# Replacements in a minibinder against a winged helix-turn-helix regulator

Target, a winged helix-turn-helix transcriptional regulator from Alphaproteobacteria: MMEAEIFKALADPTRRAIFEKLADGRMNASSLRDGMDISQPAMSQHLAVLCQAKLVRQERQGRFVNYEVDPDGLALIAGWLAKYRAYWPARIDALKTLLKDMDQ

Starting binder, 88 residues: SEHERARAMLARALENYQATVAVLSRKISRALRLVRELYRESDDRRRHALRRAIKDIQFDVIEKGGAVDAEADRAAERARDVLRRERQ

Co-folded model of the target and the binder:
Amino acid sequence: MMEAEIFKALADPTRRAIFEKLADGRMNASSLRDGMDISQPAMSQHLAVLCQAKLVRQERQGRFVNYEVDPDGLALIAGWLAKYRAYWPARIDALKTLLKDMDQ
Amino acid sequence: SEHERARAMLARALENYQATVAVLSRKISRALRLVRELYRESDDRRRHALRRAIKDIQFDVIEKGGAVDAEADRAAERARDVLRRERQ
Repeated sequence: MMEAEIFKALADPTRRAIFEKLADGRMNASSLRDGMDISQPAMSQHLAVLCQAKLVRQERQGRFVNYEVDPDGLALIAGWLAKYRAYWPARIDALKTLLKDMDQ
Repeated sequence: SEHERARAMLARALENYQATVAVLSRKISRALRLVRELYRESDDRRRHALRRAIKDIQFDVIEKGGAVDAEADRAAERARDVLRRERQ
């Protein structure tokens, strides 16, 4: 469940760009839209997806709302990548077997 | 021949796959260590630097892993198609 939501959240190039900007420091939605060709409702929806996946967290400061990369999100990605890495030996073995089959 | 070309493509893809995932495996280990550092770091500027460093590693692994997977998949599909036709 968690890996599917992370994958879905980061499959969109716009959401990846938002995540990149927030890695440089916390920002509000208006500042994030600066230099991006997307509407305010589209930005709000992207941020909601990132927050739901725990990649980004919202921080209210008075009447202002800022967003930042959630450390829990980075830990979730790290766990997903470790799982992804675990498949590499079997993938290599399968490719070697296929190559051997071509030689027979 | 078609068989020789498919075999060569597969051999190249396998070599590239092995080399790439070895590098990415070490990067994943580094990212895991940096995540542990982030959880125990209290200085805001150091926490920011760690977030960026971890994200840079993870996105690099995702990009390069995806690319080498796609290359291996293409080569494997071609090889399997050749073998299937030869066995008909």

The site was mostly helical. Binder helix 1 ran along the target from P71 to D103, past L81, W88, L95 and L99. Binder helix 2 shared much of that surface and also reached target F19, E20, A23 and V69.

All structures and outcomes here were predicted computationally, and none was tested by experiment. Each design was made from the incumbent, the best design up to that point, and compared with it.

## A76->I

A76->I left the binder neither tighter nor looser than the starting design in the prediction. On helix 2, alanine had only grazed target L95 and L98. Isoleucine rested against both, and binder L10 gained contact with target M102, but the added hydrophobic contact brought no evident benefit. The starting design remained the incumbent.

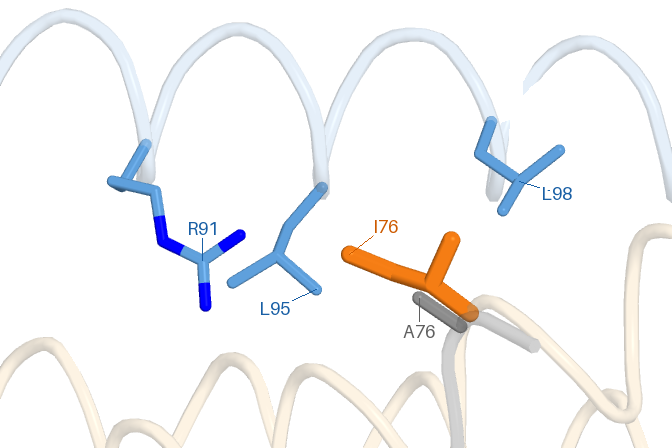
A76->I, with the old side chain in gray, the new one in orange, and target R91, L95 and L98 in blue. Each close-up shows one of several predicted models, with close polar atoms joined by dashes; the text goes by what most predictions agree on, which may be fewer bonds.

## H48->T and R80->Y

H48->T with R80->Y rendered the binder neither more nor less potent at binding, as modelled. Both sat on helix 2. Threonine gave up the histidine's glancing contact with target A23 and G25, while tyrosine lay on target L98 as arginine had. Binder G65 lost its backbone hydrogen bond to target Y84 without apparent cost. Neither replacement was kept.

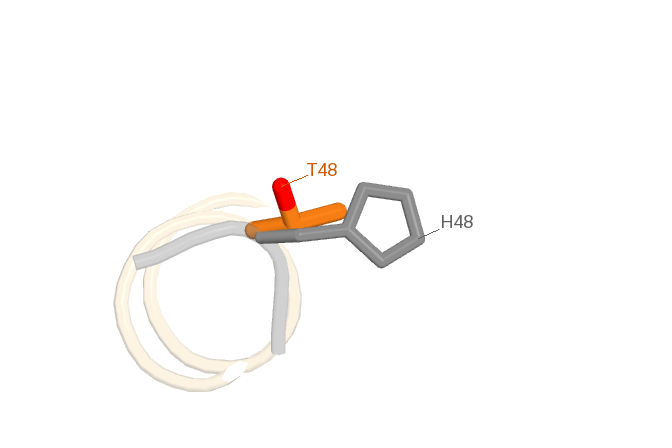
H48->T, with the old binder laid onto the new pose and no target residue near enough to draw.

## L38->F and A76->L

With L38->F and A76->L in place, the binder was expected to bind about the same. On helix 1, phenylalanine met target D72 and L74 in place of P71, and neighbouring binder V35 and Y39 changed partners too. Leucine at 76 covered target L95 and L98 much as isoleucine had, again suggesting that extra bulk there offered little. The incumbent stayed.

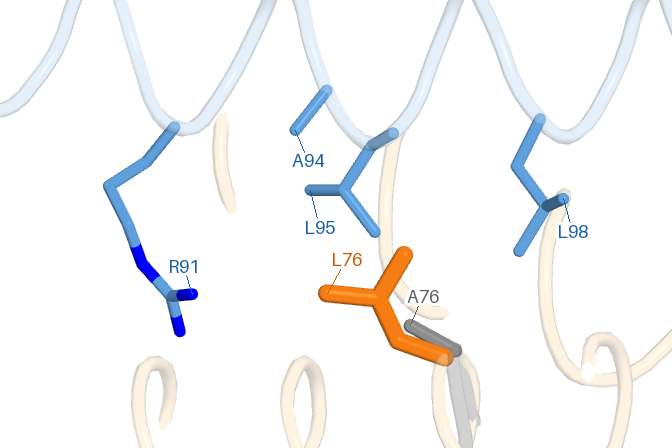
A76->L beside target R91, A94, L95 and L98, with the old binder laid onto the new pose.

## R7->V

R7->V was predicted to make the binder looser than the incumbent. The arginine, early in helix 1, had lain across target L99 and M102 and formed a salt bridge with D103. Valine reached only M102, so it was probably too short to span this patch. Contacts with target R85 and A75 also fell away farther along the helix. Binder R7 was retained.

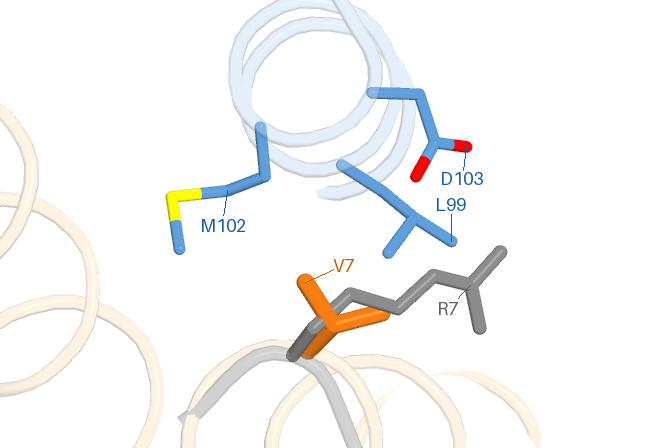
R7->V beside target L99, M102 and D103, with the old binder overlaid on the new pose.

## R7->N and D56->Y

R7->N with D56->Y rendered the binder far less potent in predicted binding. The complex could not be placed with confidence, so no new contacts could be read. Binder D56, on helix 2, had made no lasting contact with the target. Shortening residue 7 may have hurt again, but its effect could not be separated from the tyrosine's. Both were discarded.

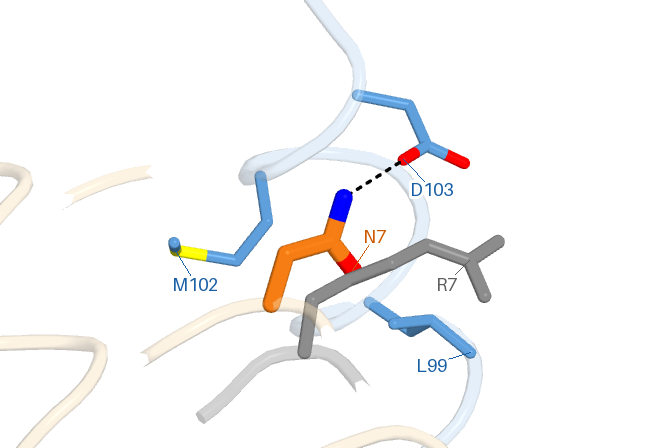
R7->N with target L99, M102 and D103.

## H3->K and V21->W

With H3->K and V21->W on helix 1, the binder was expected to bind worse. Lysine preserved the histidine's contact with target M102, including the hydrogen bond to its backbone. Tryptophan touched target W88 as valine had, but binder I28 lost W88, and binder Y39 lost its hydrogen bond to target D72. Crowding by the large ring was one possible cause, though it was not tested alone. The incumbent stood.

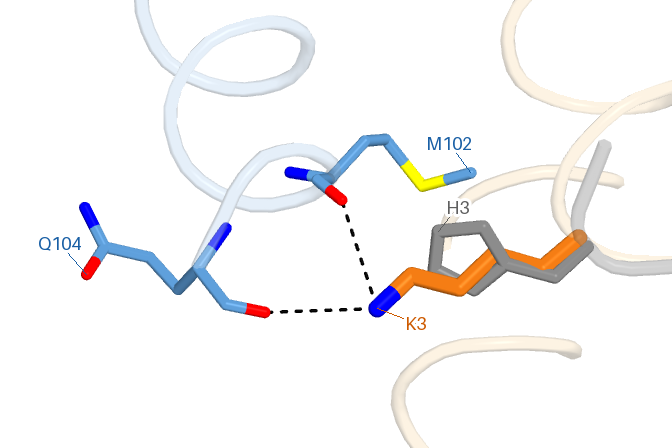
H3->K near target M102 and Q104, with the old binder laid onto the new pose.

## H48->Q and K55->M

H48->Q with K55->M made a tighter binder in the prediction. On helix 2, lysine had touched target F19 and A23, and methionine extended that contact to E20 and V69. A flexible, uncharged chain plausibly suited this largely nonpolar patch. Glutamine only brushed target A23, D24 and G25, and binder R51 no longer sat near the like charge of target R57. The gain belonged to the pair, and both entered the new incumbent.

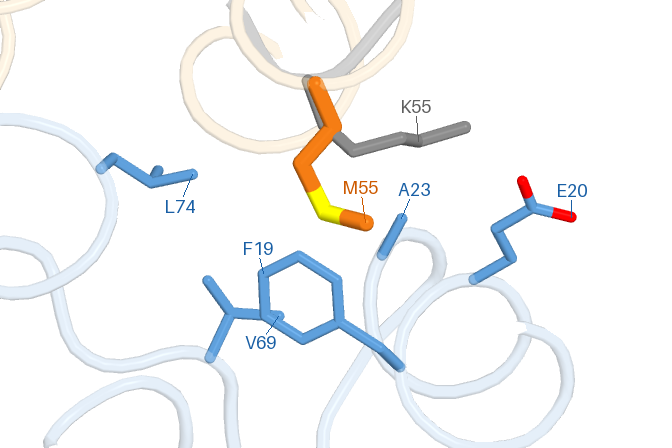
K55->M among target F19, E20, A23, V69 and L74.

## M55->R

M55->R rendered the binder less potent at binding, as computed. Arginine held on to target F19 and A23 but lost E20 and V69, and it formed no salt bridge with the glutamate. Its broad, charged head may have fitted poorly here without a partner. Methionine stayed.

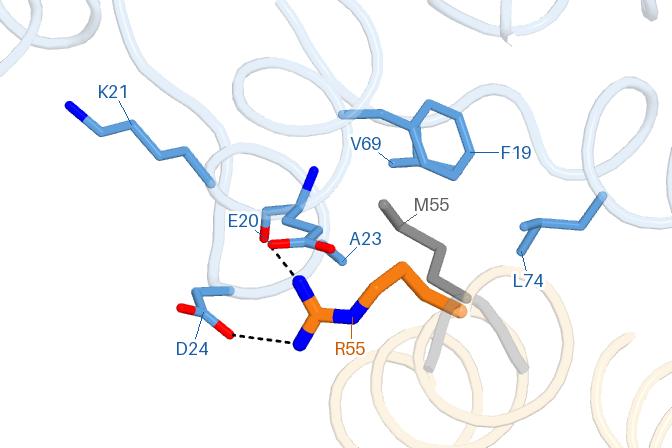
M55->R near target F19, E20, A23, D24 and V69.

## V21->F and R47->A

With V21->F and R47->A in place, the binder was predicted to bind far worse. Phenylalanine spread from target W88 to P89 and I92, while other helix 1 residues lost contacts with target R85, A75 and P71. On helix 2, alanine removed a positive charge near target R57, which would ordinarily ease repulsion. That cast suspicion on a second aromatic ring at 21, without isolating it. Neither replacement was kept.

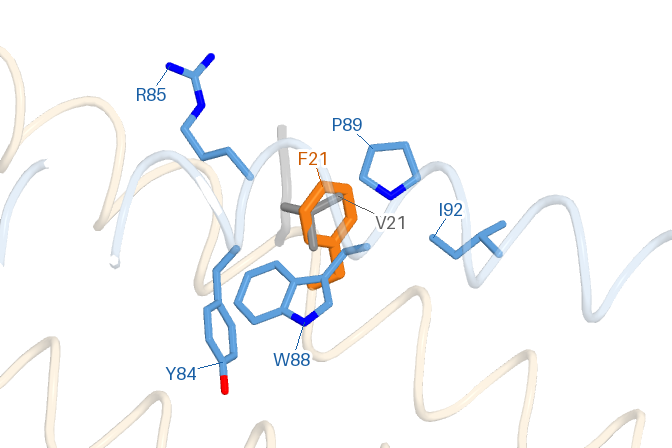
V21->F beside target Y84, R85, W88, P89 and I92.

## S25->Y and F59->D

S25->Y with F59->D gave a looser modelled binder than the incumbent. On helix 1, tyrosine leaned on target W88, and the backbone hydrogen bond from position 25 to target R85 disappeared. On helix 2, phenylalanine had nestled among target L10, R16, F19 and E20, whereas aspartate held none of them. A small acid was probably a poor substitute for that ring, but the whole pose shifted and either replacement could have contributed. Both were dropped.

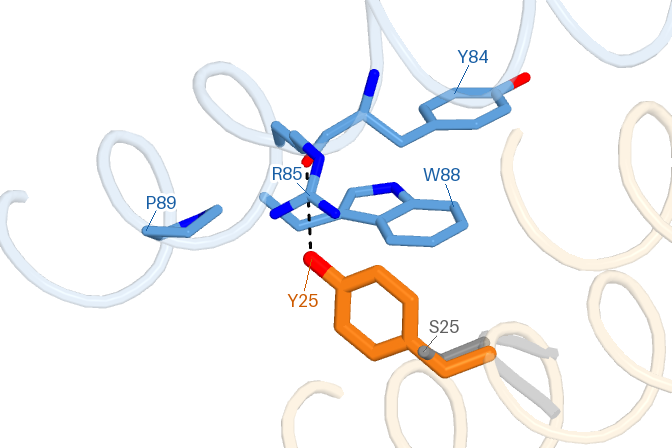
S25->Y near target Y84, R85, W88 and P89, with the old binder overlaid on the new pose.

## Q58->E and E77->R

Q58->E with E77->R, both on helix 2, rendered the binder more potent in predicted binding. Glutamate at 58 kept target I77 and L81, lay against L74, and had its hydrogen bond to the backbone of A78 instead of L74. Binder position 77 had no stable target contact before or after. The gain may have come from a better fit at 58 or indirectly from the charge reversal at 77. Both were carried forward.

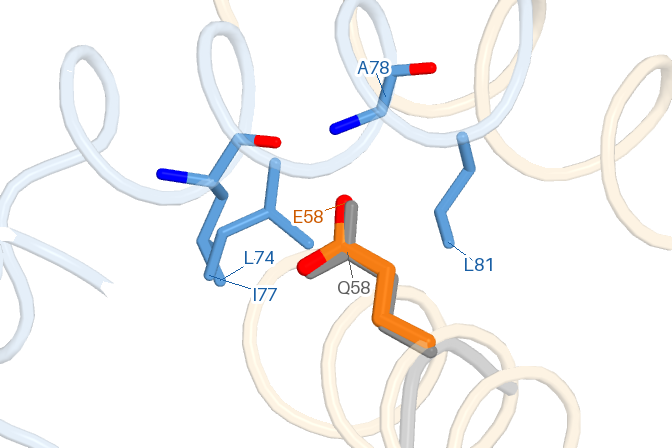
Q58->E among target L74, I77, A78 and L81.

## V21->T

With V21->T in place, the binder was expected to bind about as well as the incumbent. Threonine, close to valine in size and branching, kept the contact with target W88. Set beside the aromatic designs, this suggested that compactness mattered more at 21 than a purely nonpolar surface. Valine was retained.

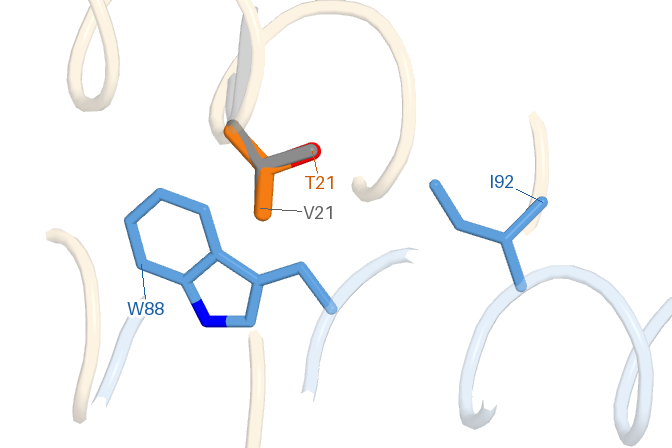
V21->T beside target W88 and I92.

## R51->I

R51->I was predicted to make the binder tighter. In the incumbent, this helix 2 arginine had rested on target V69 and L74. Isoleucine kept both and added A23, so a branched hydrocarbon seemed a better match for these nonpolar residues than a long charged chain. Binder Q48 also gained a hydrogen bond to the backbone of target L22, and the backbone of binder G65 regained its bond to target Y84. This design became the incumbent.

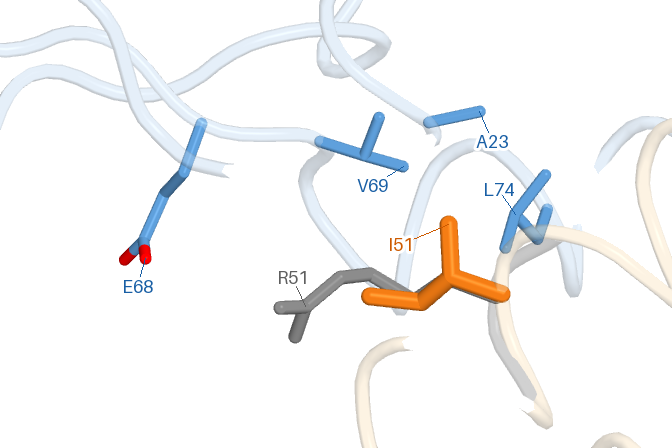
R51->I among target A23, E68, V69 and L74.

## A6->V and M55->K

A6->V with M55->K left computed binding neither more nor less potent. On helix 1, valine firmed up a marginal contact with target M102. Lysine kept target F19 and formed a salt bridge with E20 but gave up A23 and V69, while binder F59 lost target R16 and E20. The bridge or the valine may have offset those losses, so methionine did not appear indispensable at 55. The incumbent was unchanged.

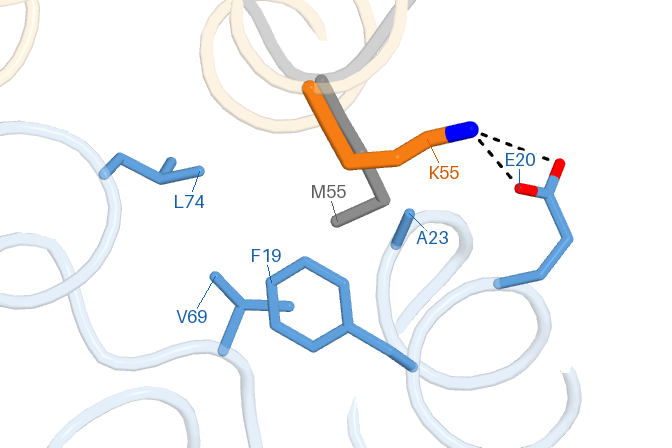
M55->K near target F19, E20, A23, V69 and L74.

## R7->Y and D73->E

With R7->Y and D73->E in place, predicted binding was about the same. Tyrosine spanned target L99, M102 and D103 without the arginine's salt bridge, which suggested that reach counted for more than charge at 7. On helix 2, glutamate lost the aspartate's salt bridge to target R91, so the pair tolerated losing both bridges. Neither replacement was adopted.

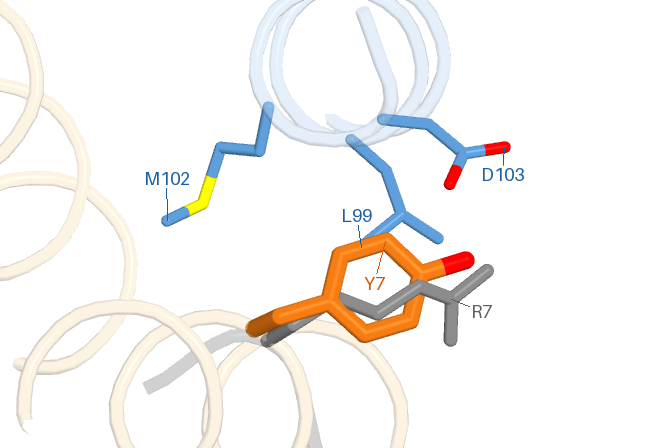
R7->Y beside target L99, M102 and D103.

## R7->F and L38->V

R7->F with L38->V made the binder far looser in the prediction. Phenylalanine covered target L99, M102 and D103 as tyrosine had. The shorter valine lost target P71 and found no other partner, while binder Y39 lost target A75 and binder Q48 lost its bond to target L22. This pointed tentatively to position 38, although the contacts did not fully explain so large a drop. Both were discarded.

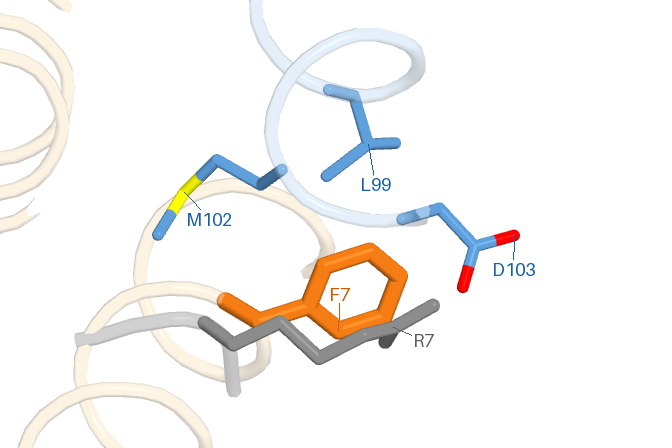
R7->F beside target L99, M102 and D103, with the old binder laid onto the new pose.

## L14->E

L14->E rendered the binder neither more nor less potent in modelled binding. On helix 1, glutamate kept the leucine's contacts with target L95 and K96 and reached L99, which binder A11 released. Its methylene groups may have stood in for leucine, with the nearby target lysine making the charge tolerable. Leucine stayed.

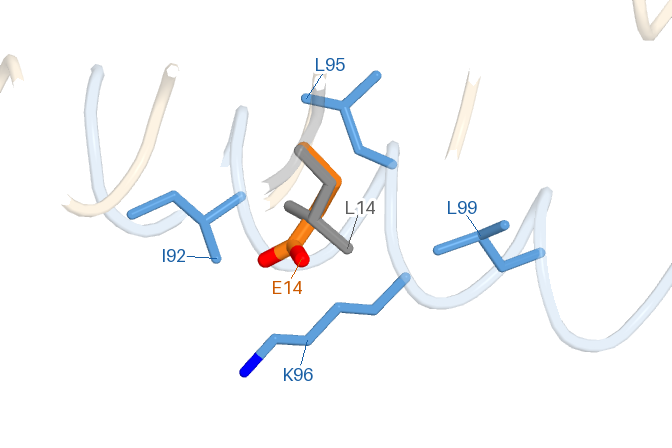
L14->E among target I92, L95, K96 and L99.

## The final design

The best design overall carried H48->Q, R51->I, K55->M, Q58->E and E77->R, all on helix 2. It was predicted to bind far better than the start, and its interface was modelled with confidence.

Final sequence: SEHERARAMLARALENYQATVAVLSRKISRALRLVRELYRESDDRRRQALIRAIMDIEFDVIEKGGAVDAEADRAARRARDVLRRERQ

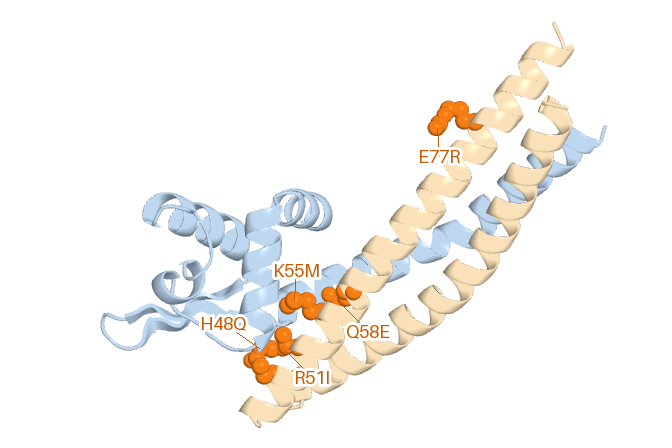
The whole final complex, with the target in pale blue, the binder in pale orange and the side chains that differ from the start as orange spheres.

## What the target wanted from a binder

The predictions favored nonpolar side chains on helix 2 against target F19, A23, V69 and L74. Binder I51 was the clearest case, since it improved the design alone. At 55, methionine beat arginine, though lysine was tolerated alongside A6->V. Binder Q48, bonded to the target backbone at L22 and A23, and binder E58, bonded at A78, each arrived in a favorable pair. The ring of binder F59 appeared worth keeping against target F19 and its neighbours.

On helix 1, the predictions favored a residue at 7 long enough to span target L99 to D103, such as arginine or tyrosine, and a compact valine or threonine at 21 against target W88. Leucine or phenylalanine kept position 38 in touch with the target. Binder Y17, I28 and Y39 also lined the interface but were never varied.

Valine at 7 and arginine at 55 were disfavored on their own. Paired replacements argued less directly against asparagine at 7, aromatic rings at 21, valine at 38 and aspartate at 59, and their partner replacements could not be cleared. Extra hydrophobic bulk at 76 added contact without improving predicted binding.